Student: What sort of surface does this 64-residue minibinder cover on its target, a SufBD protein from Lachnospiraceae?

Target sequence: MEHMENLVSLLWSKDHNAGYAALKRLEELSGESDAVYLYTDRFAEMLDSKSSYVRNRGLLLLAENAQWDEERKMDRILDKYLLHIEDEKPVTARQCIGGLKKMISARPEWIPRIKRALLAADTEKYKESMRGLVEKDIADVLRVIGEN

Starting binder: SEERRRELRAAYRELMRLLREAGDQEMQAFVQQEYKSRELSEEDLLLFIEYEMEEVREELRRRR

Predicted structure:
């Protein structure tokens, strides 16, 4: 019998194997029901971590569980999520931006806030090699917004 | 071009080797997804891979 609290605790692990295995399992469970959504505030706390891997795991699970947000927890969390469009690690920023498609699908009324954050994003801080990729991801989400 | 594709494959293999040495299964999964998706141009994908190789090499140096 899989223990939900144990999986969530492993998300903080510096052991990449354990942390990743827990993330994958929780993503699977998030697709099946709202059981993981109960931990949404824990995922929001992960966004403050000094570990980019912990931040990334939190961002992914927040986006995956936006579909279950009947209690509207994400209304108060969204601004914190959006700060990571400019995450110090380019990979984490790109994962944050990619998750916005799930956020938009779950709740289109967030589009004005998401669009403002994307348009305001400062990508000049990234090395030239990664700046273009982050900007491409931003443009892709803006294109999705414009198509609807 | 065939030369560009060969360069890309070699860079991908080297990055994956370095990430295995670092024990970084999470980044391995992300890099593999980017490589397989074909969403990035070959040039952009090579830039991404080279950036991540620099990052993991620096991380491995810090552990020594």
């Amino acid at each position: 019998m899989e223990h939900m609290e144990n999986l969530v605790s492993l998300l903080w692990s510096k052991d990449h194997n354990a942390g990743y295995a827990a993330l994958k399992r929780l993503e699977e469970l998030s697709g099946e029901s709202d059981a993981v959504y109960l931990y949404t505030d824990r995922f929001a706390e992960m966004l403050d971590s000094k570990s980019s891997y912990v931040r990334n795991r939190g961002l992914l699970l927040l986006a995956e569980n936006a579909q279950w947000d009947e209690e509207r927890k994400m209304d108060r969390i969204l601004d914190k999520y959006l700060l990571h469009i400019e995450d110090e690690k380019p990979v984490t920023a790109r994962q944050c931006i990619g998750g916005l498609k799930k956020m938009i699908s779950a709740r289109p009324e967030w589009i004005p806030r998401i669009k403002r954050a994307l348009l305001a994003a400062d990508t000049e801080k990234y090395k030239e090699s990664m700046r273009g990729l982050v900007e491409k991801d931003i443009a892709d989400v803006l294109r999705v917004i414009g198509e609807n | 071009s065939e030369e560009r594709r060969r360069e890309l494959r070699a860079a991908y293999r080297e990055l994956m080797r370095l990430l295995r040495e670092a024990g970084d299964q999470e980044m391995q999964a992300f890099v593999q997804q980017e490589y397989k998706s074909r969403e990035l141009s070959e040039e952009d994908l090579l830039l991404f891979i080279e950036y991540e190789m620099e990052e993991v090499r620096e991380e491995l140096r810090r552990r020594r």

Tutor: It is a mostly helical surface. The target offers an aromatic patch at H16, Y20 and Y53, nonpolar side chains at P90, V91, M130 and L133, and positive charges at R57, K89, R94, K127 and K136. All structures and binding effects here are computed by a model, not measured.

On the binder, loop residue D24 and helix 2 residues Q25, E26 and A29 cover the aromatic patch, while F30 meets the target's V91. Helix 3 lays F48 and Y51 against the target's M130. The binder's E26, E34, D44, E54 and E55 form salt bridges with the target's R57, R94, K136, K127 and K89, respectively. Each mutant is compared with its parent, the best design up to that point.

Student: What does M27Y, in the binder's helix 2, do?

Tutor: It is predicted to weaken binding. Methionine only grazes the target's Y53 and V91, whereas tyrosine settles against Y53. Nearby, the backbone of binder G23 gains a hydrogen bond to target N17, but binder D24 loses contact with target H16. The ring may shift the neighboring loop at a net cost.

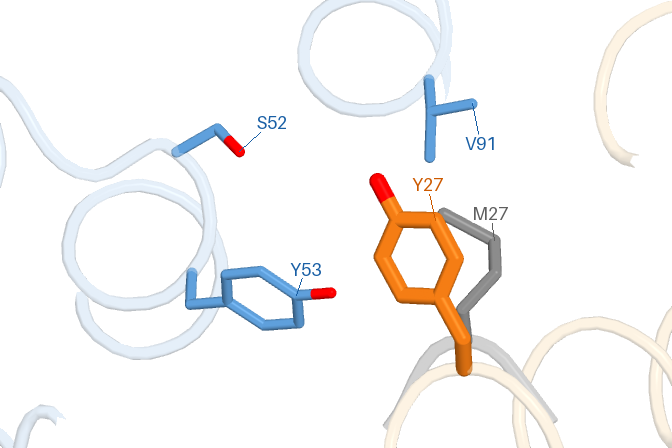
M27Y is shown with the old side chain in gray, the new one in orange, and target residues S52, Y53 and V91 in blue. Throughout, dashed lines are the polar contacts of just the one model drawn; the text counts only contacts that most of the models share.

Student: And Q25K with E34Q, both in helix 2?

Tutor: This pair is predicted to weaken binding too. Lysine gives up the glutamine's contact with target Y20, and neutral Q34 cannot keep the salt bridge to target R94. Neither finds a lasting partner, and binder D24 again leaves target H16. Either mutation could be responsible.

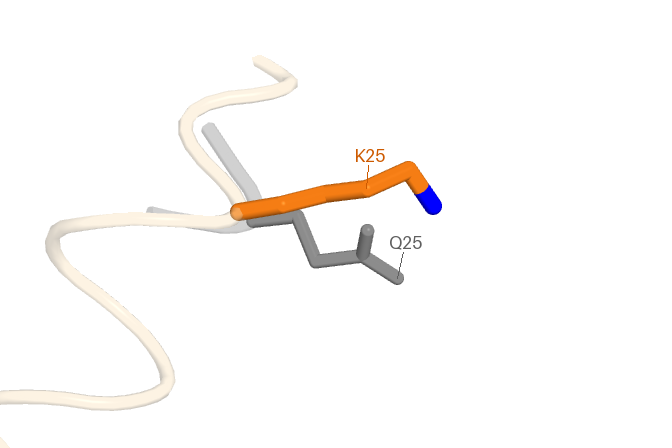
Q25K is shown with the old binder laid onto the new pose and no target residue near enough to draw.

Student: What about E39Y, in the loop before helix 3, with L47A in that helix?

Tutor: Together they are predicted to strengthen binding, and this mutant becomes the parent. E39 has no stable partner, but tyrosine lies against the target's K136 and hydrogen bonds to its D137. Binder L40 also gains contact with K136, while position 47 just brushes target S129 before and after. The salt bridges from binder D44 and E54 are lost. The new loop contacts plausibly outweigh that loss, though the effects of the two mutations cannot be separated.

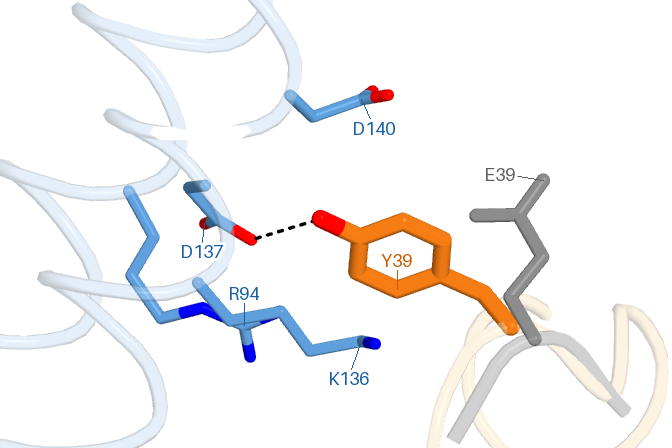
E39Y is shown with target residues R94, K136, D137 and D140.

Student: How does Q25S in helix 2 fare alongside L40V in the loop?

Tutor: Predicted binding is about the same, so the parent stays. Q25 rests against the target's N17 and Y20, and serine trades that packing for hydrogen bonds to N17 from its side chain and backbone. Valine keeps the leucine's contacts with target L133 and K136, suggesting that a smaller nonpolar residue can serve there, at least in this pairing.

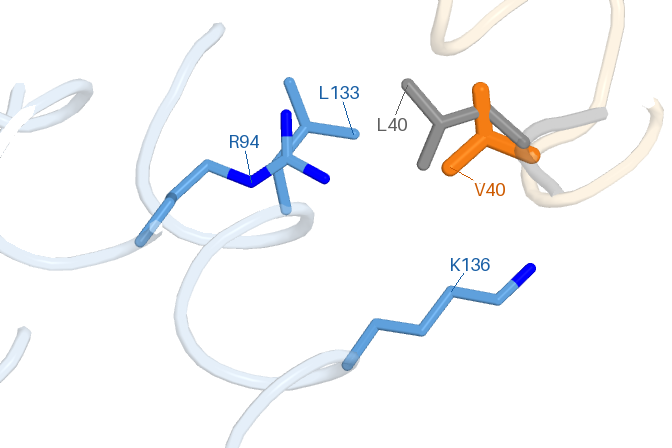
L40V is shown beside the target's R94, L133 and K136.

Student: What happens with F30I in helix 2?

Tutor: It is predicted to strengthen binding and is carried forward. Phenylalanine touches the target's V91 and Q95, while isoleucine keeps only V91. A compact aliphatic side chain may fit beside that valine more comfortably than a ring does, but the contacts alone don't explain the gain.

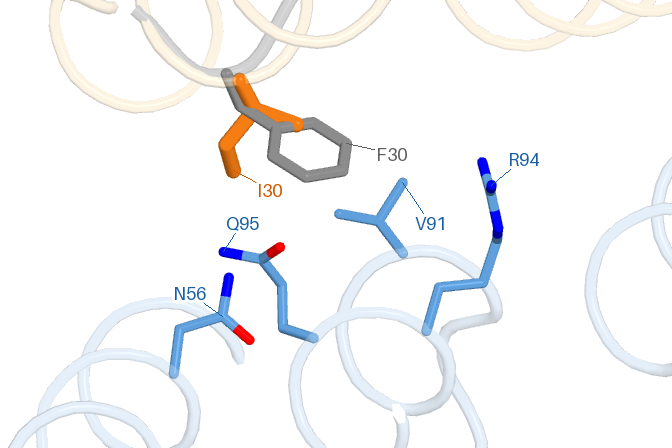
F30I is shown among target residues N56, V91, R94 and Q95.

Student: And E52R, in helix 3?

Tutor: That mutation is predicted to weaken binding greatly. Glutamate hardly reaches the target's V91, and arginine does pack against it, but the salt bridge between binder E55 and target K89 disappears. Reversing a charge opposite such a basic surface probably costs much more than the added packing returns.

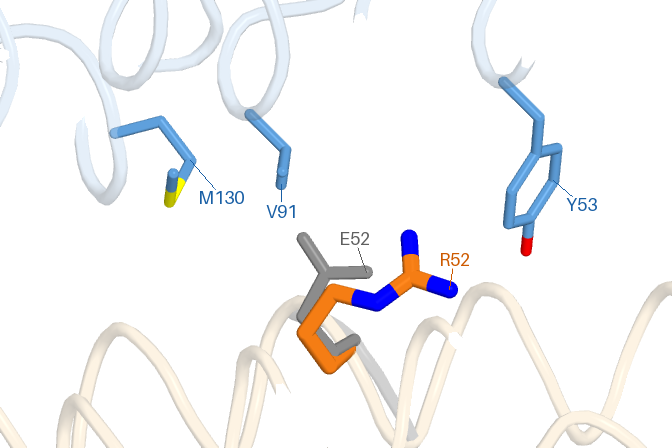
The binder's E52R is shown with target residues Y53, V91 and M130.

Student: What does its neighbor Y51V do?

Tutor: It is predicted to weaken binding. The tyrosine spans the target's P90, K127 and M130, whereas valine reaches only M130. Being nonpolar seems insufficient here, since it takes a longer, broader side chain to cover that patch.

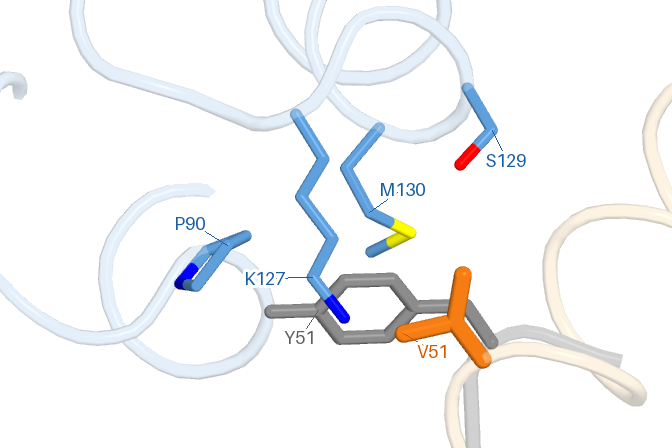
Y51V is shown with the target's P90, K127, S129 and M130.

Student: Back in helix 2, what about E34W?

Tutor: Tryptophan is predicted to weaken binding sharply. It lies against the target's R94 in place of the salt bridge, and binder L40 and F48 both lose contact with target L133. Aromatic rings can stack well on arginine, but this one lacks the complementary charge, and its bulk may disturb the packing nearby.

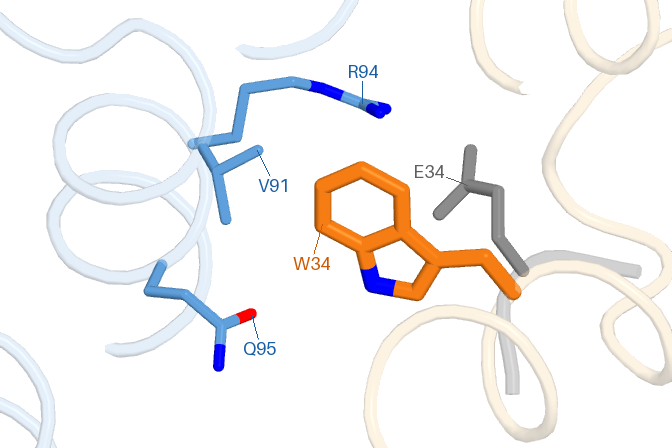
E34W is shown next to target residues V91, R94 and Q95.

Student: How does M27R compare with the parent?

Tutor: It leaves predicted binding essentially unchanged and isn't kept. Arginine leans on the target's Y53, where methionine only skims Y53 and V91. Neither tyrosine nor arginine turns closer contact with Y53 into a gain, so that contact seems to be worth little from this position.

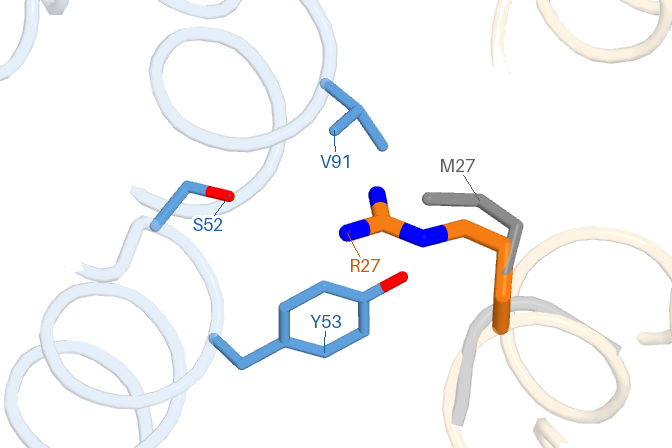
M27R is shown with the target's S52, Y53 and V91.

Student: And E34A?

Tutor: It is predicted to weaken binding by a wide margin. The salt bridge to target R94 goes, and alanine makes no lasting contact in its place. Because alanine is small and suits a helix, crowding is an unlikely cause. This points to the glutamate's charge pairing as valuable in itself.

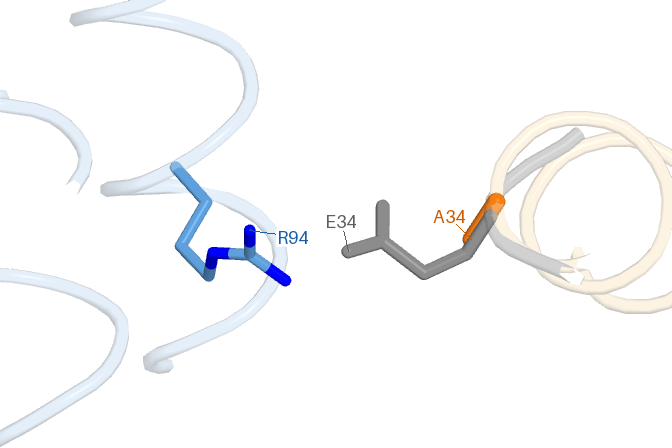
E34A is shown with target residue R94.

Student: What if E34L in helix 2 is combined with Y51S in helix 3?

Tutor: The combination is predicted to weaken binding severely. In the parent, these positions hold the salt bridge to target R94 and cover target P90, K127 and M130. The mutant cannot be placed reliably on the target, so its contacts are unknown. Removing both the acid and the ring is a plausible cause, given the single mutants at these positions.

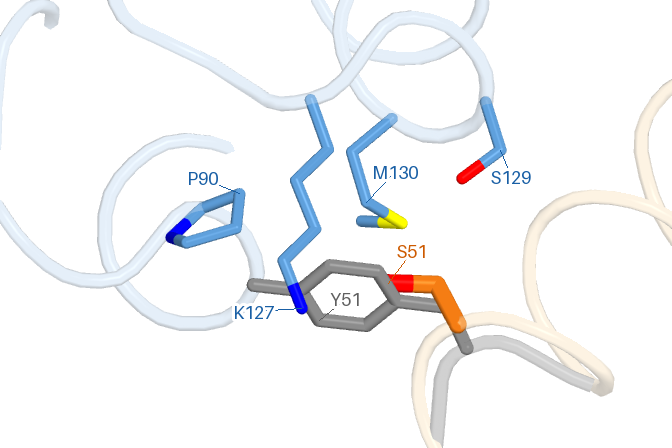
Y51S is shown with target residues P90, K127, S129 and M130.

Student: What does D44T do in helix 3?

Tutor: It is predicted to weaken binding greatly. Both side chains touch the target's L133, and binder Y39 even gains a hydrogen bond to target D140, so the contacts don't account for the drop. D44 has no salt bridge in this parent, but its negative charge may still help near target K136. Threonine's branching close to the backbone could also fit poorly.

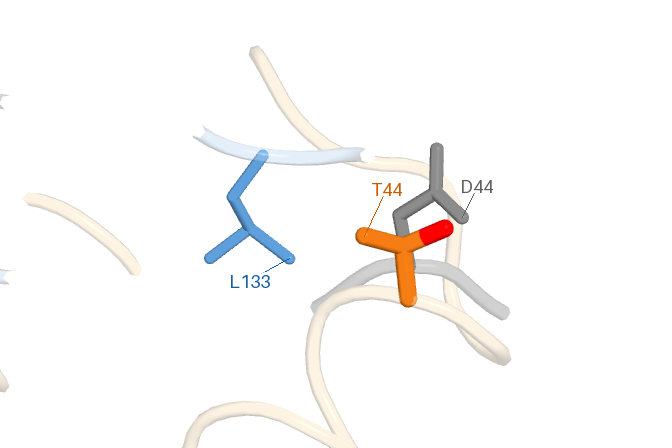
D44T is shown beside the target's L133.

Student: How about E34K?

Tutor: Lysine is predicted to weaken binding drastically, and no dependable bound structure emerges. It puts a positive charge where the glutamate pairs with the target's R94. Repulsion is a reasonable inference, though alanine shows that merely losing the acid is enough for a large penalty.

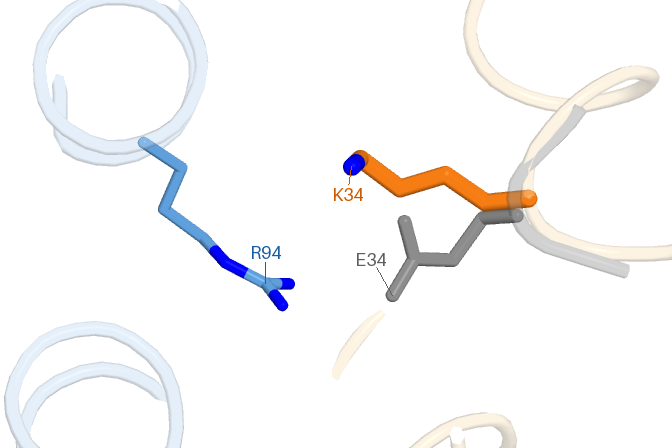
E34K is shown with the target's R94.

Student: And Y51F, in helix 3?

Tutor: Binding is predicted to stay about level, so the parent keeps its tyrosine. Phenylalanine covers the same target residues, P90, K127 and M130. Read alongside the valine mutant, this suggests that the ring does the work and the hydroxyl is dispensable.

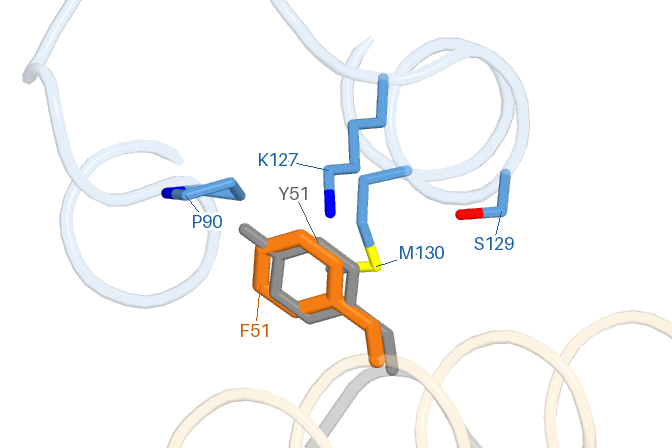
Y51F is shown among the target's P90, K127, S129 and M130.

Student: What comes of E34R together with the loop mutation Y39Q?

Tutor: They are predicted to weaken binding greatly. The parent uses E34 to pair with target R94, and Y39 to engage target K136 and D137. The mutant's placement is too uncertain to say what replaces those contacts. The charge reversal might suffice, by analogy with lysine, so this says little about Y39Q alone.

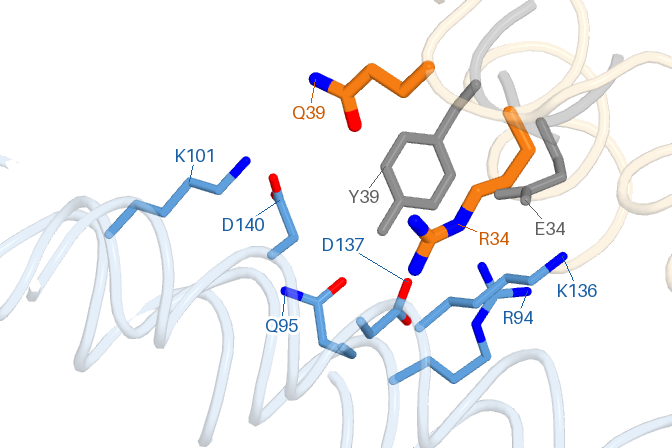
Y39Q and E34R are shown with target residues R94, Q95, K101, K136, D137 and D140.

Student: In the same loop, what does L40Q do?

Tutor: It is predicted to weaken binding. Leucine nestles against the target's L133 and K136, while glutamine holds on to neither. A leucine and the hydrocarbon stem of a lysine offer a greasy surface, which probably explains why valine keeps these contacts and a polar amide does not.

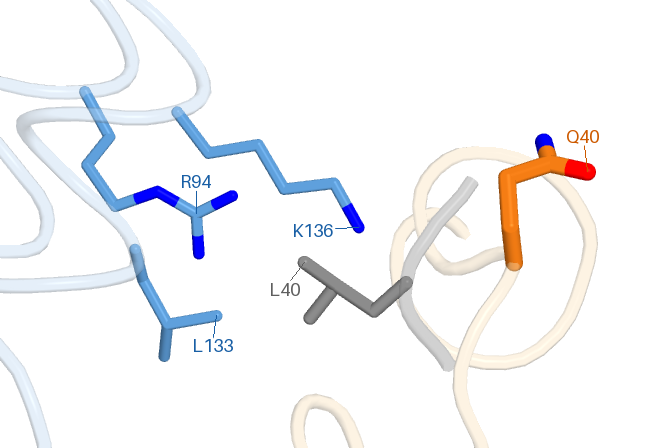
L40Q is shown with target residues R94, L133 and K136.

Student: And D24I, in the loop before helix 2?

Tutor: It makes no appreciable difference to predicted binding, and D24 stays. Isoleucine still sits against the target's H16 and Y53 but cannot make the aspartate's hydrogen bond to Y53. Either that bond contributes little, or nonpolar packing makes up for it.

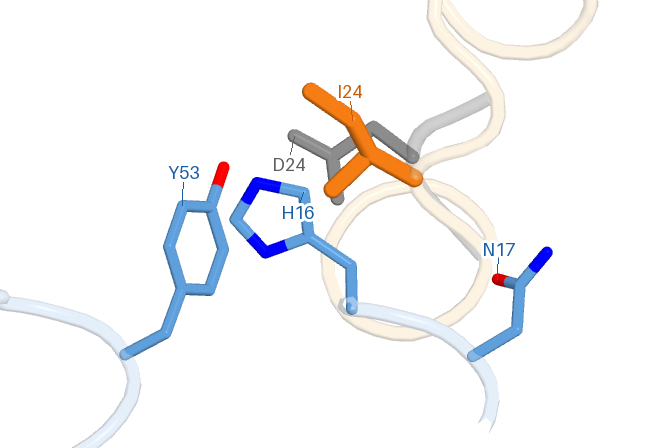
D24I is shown with the target's H16, N17 and Y53.

Student: What about D44E, in helix 3?

Tutor: It is predicted to strengthen binding and is kept. Aspartate touches only the target's L133. Glutamate retains that contact, lies along target K136 and forms a salt bridge with it, while binder Y39 gains packing against target D137. The extra methylene apparently brings the same charge within reach of the lysine, which also fits the poor result for uncharged threonine.

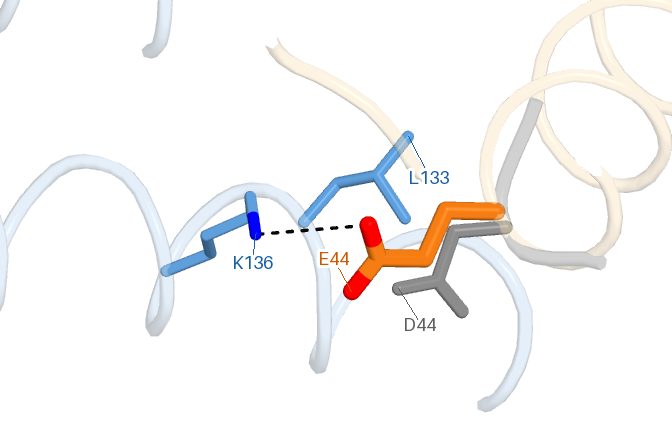
D44E is shown beside target residues L133 and K136.

Student: Which design is best overall?

Tutor: It is the one carrying F30I, E39Y, D44E and L47A. It is predicted to bind far more strongly than the starting design, and its interface is modelled with confidence.

Its sequence is: SEERRRELRAAYRELMRLLREAGDQEMQAIVQQEYKSRYLSEEELLAFIEYEMEEVREELRRRR

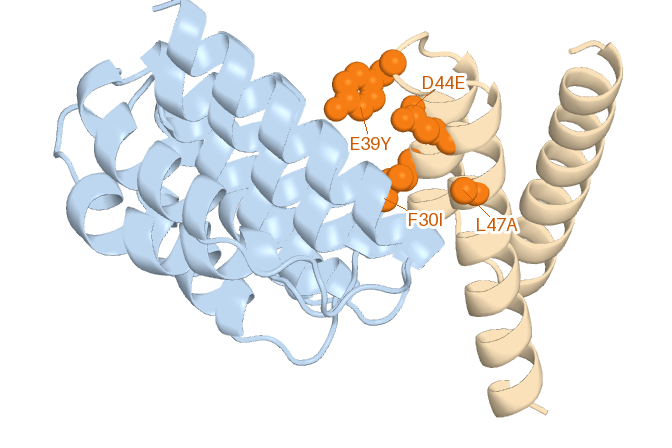
The whole final complex is shown with the target in pale blue, the binder in pale orange, and side chains that differ from the start as orange spheres.

Student: So what does this target want from a binder?

Tutor: The predictions favor acids that reach the target's basic residues. The clearest case is binder E34 opposite target R94, since every mutant that replaces it fares worse. At binder position 44, glutamate facing target K136 does better than aspartate. Binder E26 and E55 also keep their salt bridges to target R57 and K89, although no mutant tests them directly.

Between the charges, the predictions favor well-sized packing residues: isoleucine over phenylalanine at binder position 30 against target V91, a nonpolar side chain at 40 against target L133 and K136, and an aromatic ring at 51 across target P90, K127 and M130. Tyrosine at 39, introduced together with alanine at 47, extends the interface to target D137. Binder positions 24, 25 and 27 tolerate some changes but show no gain.

The changes to avoid are removing the acid at binder position 34 or 44, putting arginine at 52 or tyrosine at 27, making 40 polar, and replacing the ring at 51 with a small side chain. An added contact is a poor guide by itself, especially when it costs a negative charge facing this basic surface.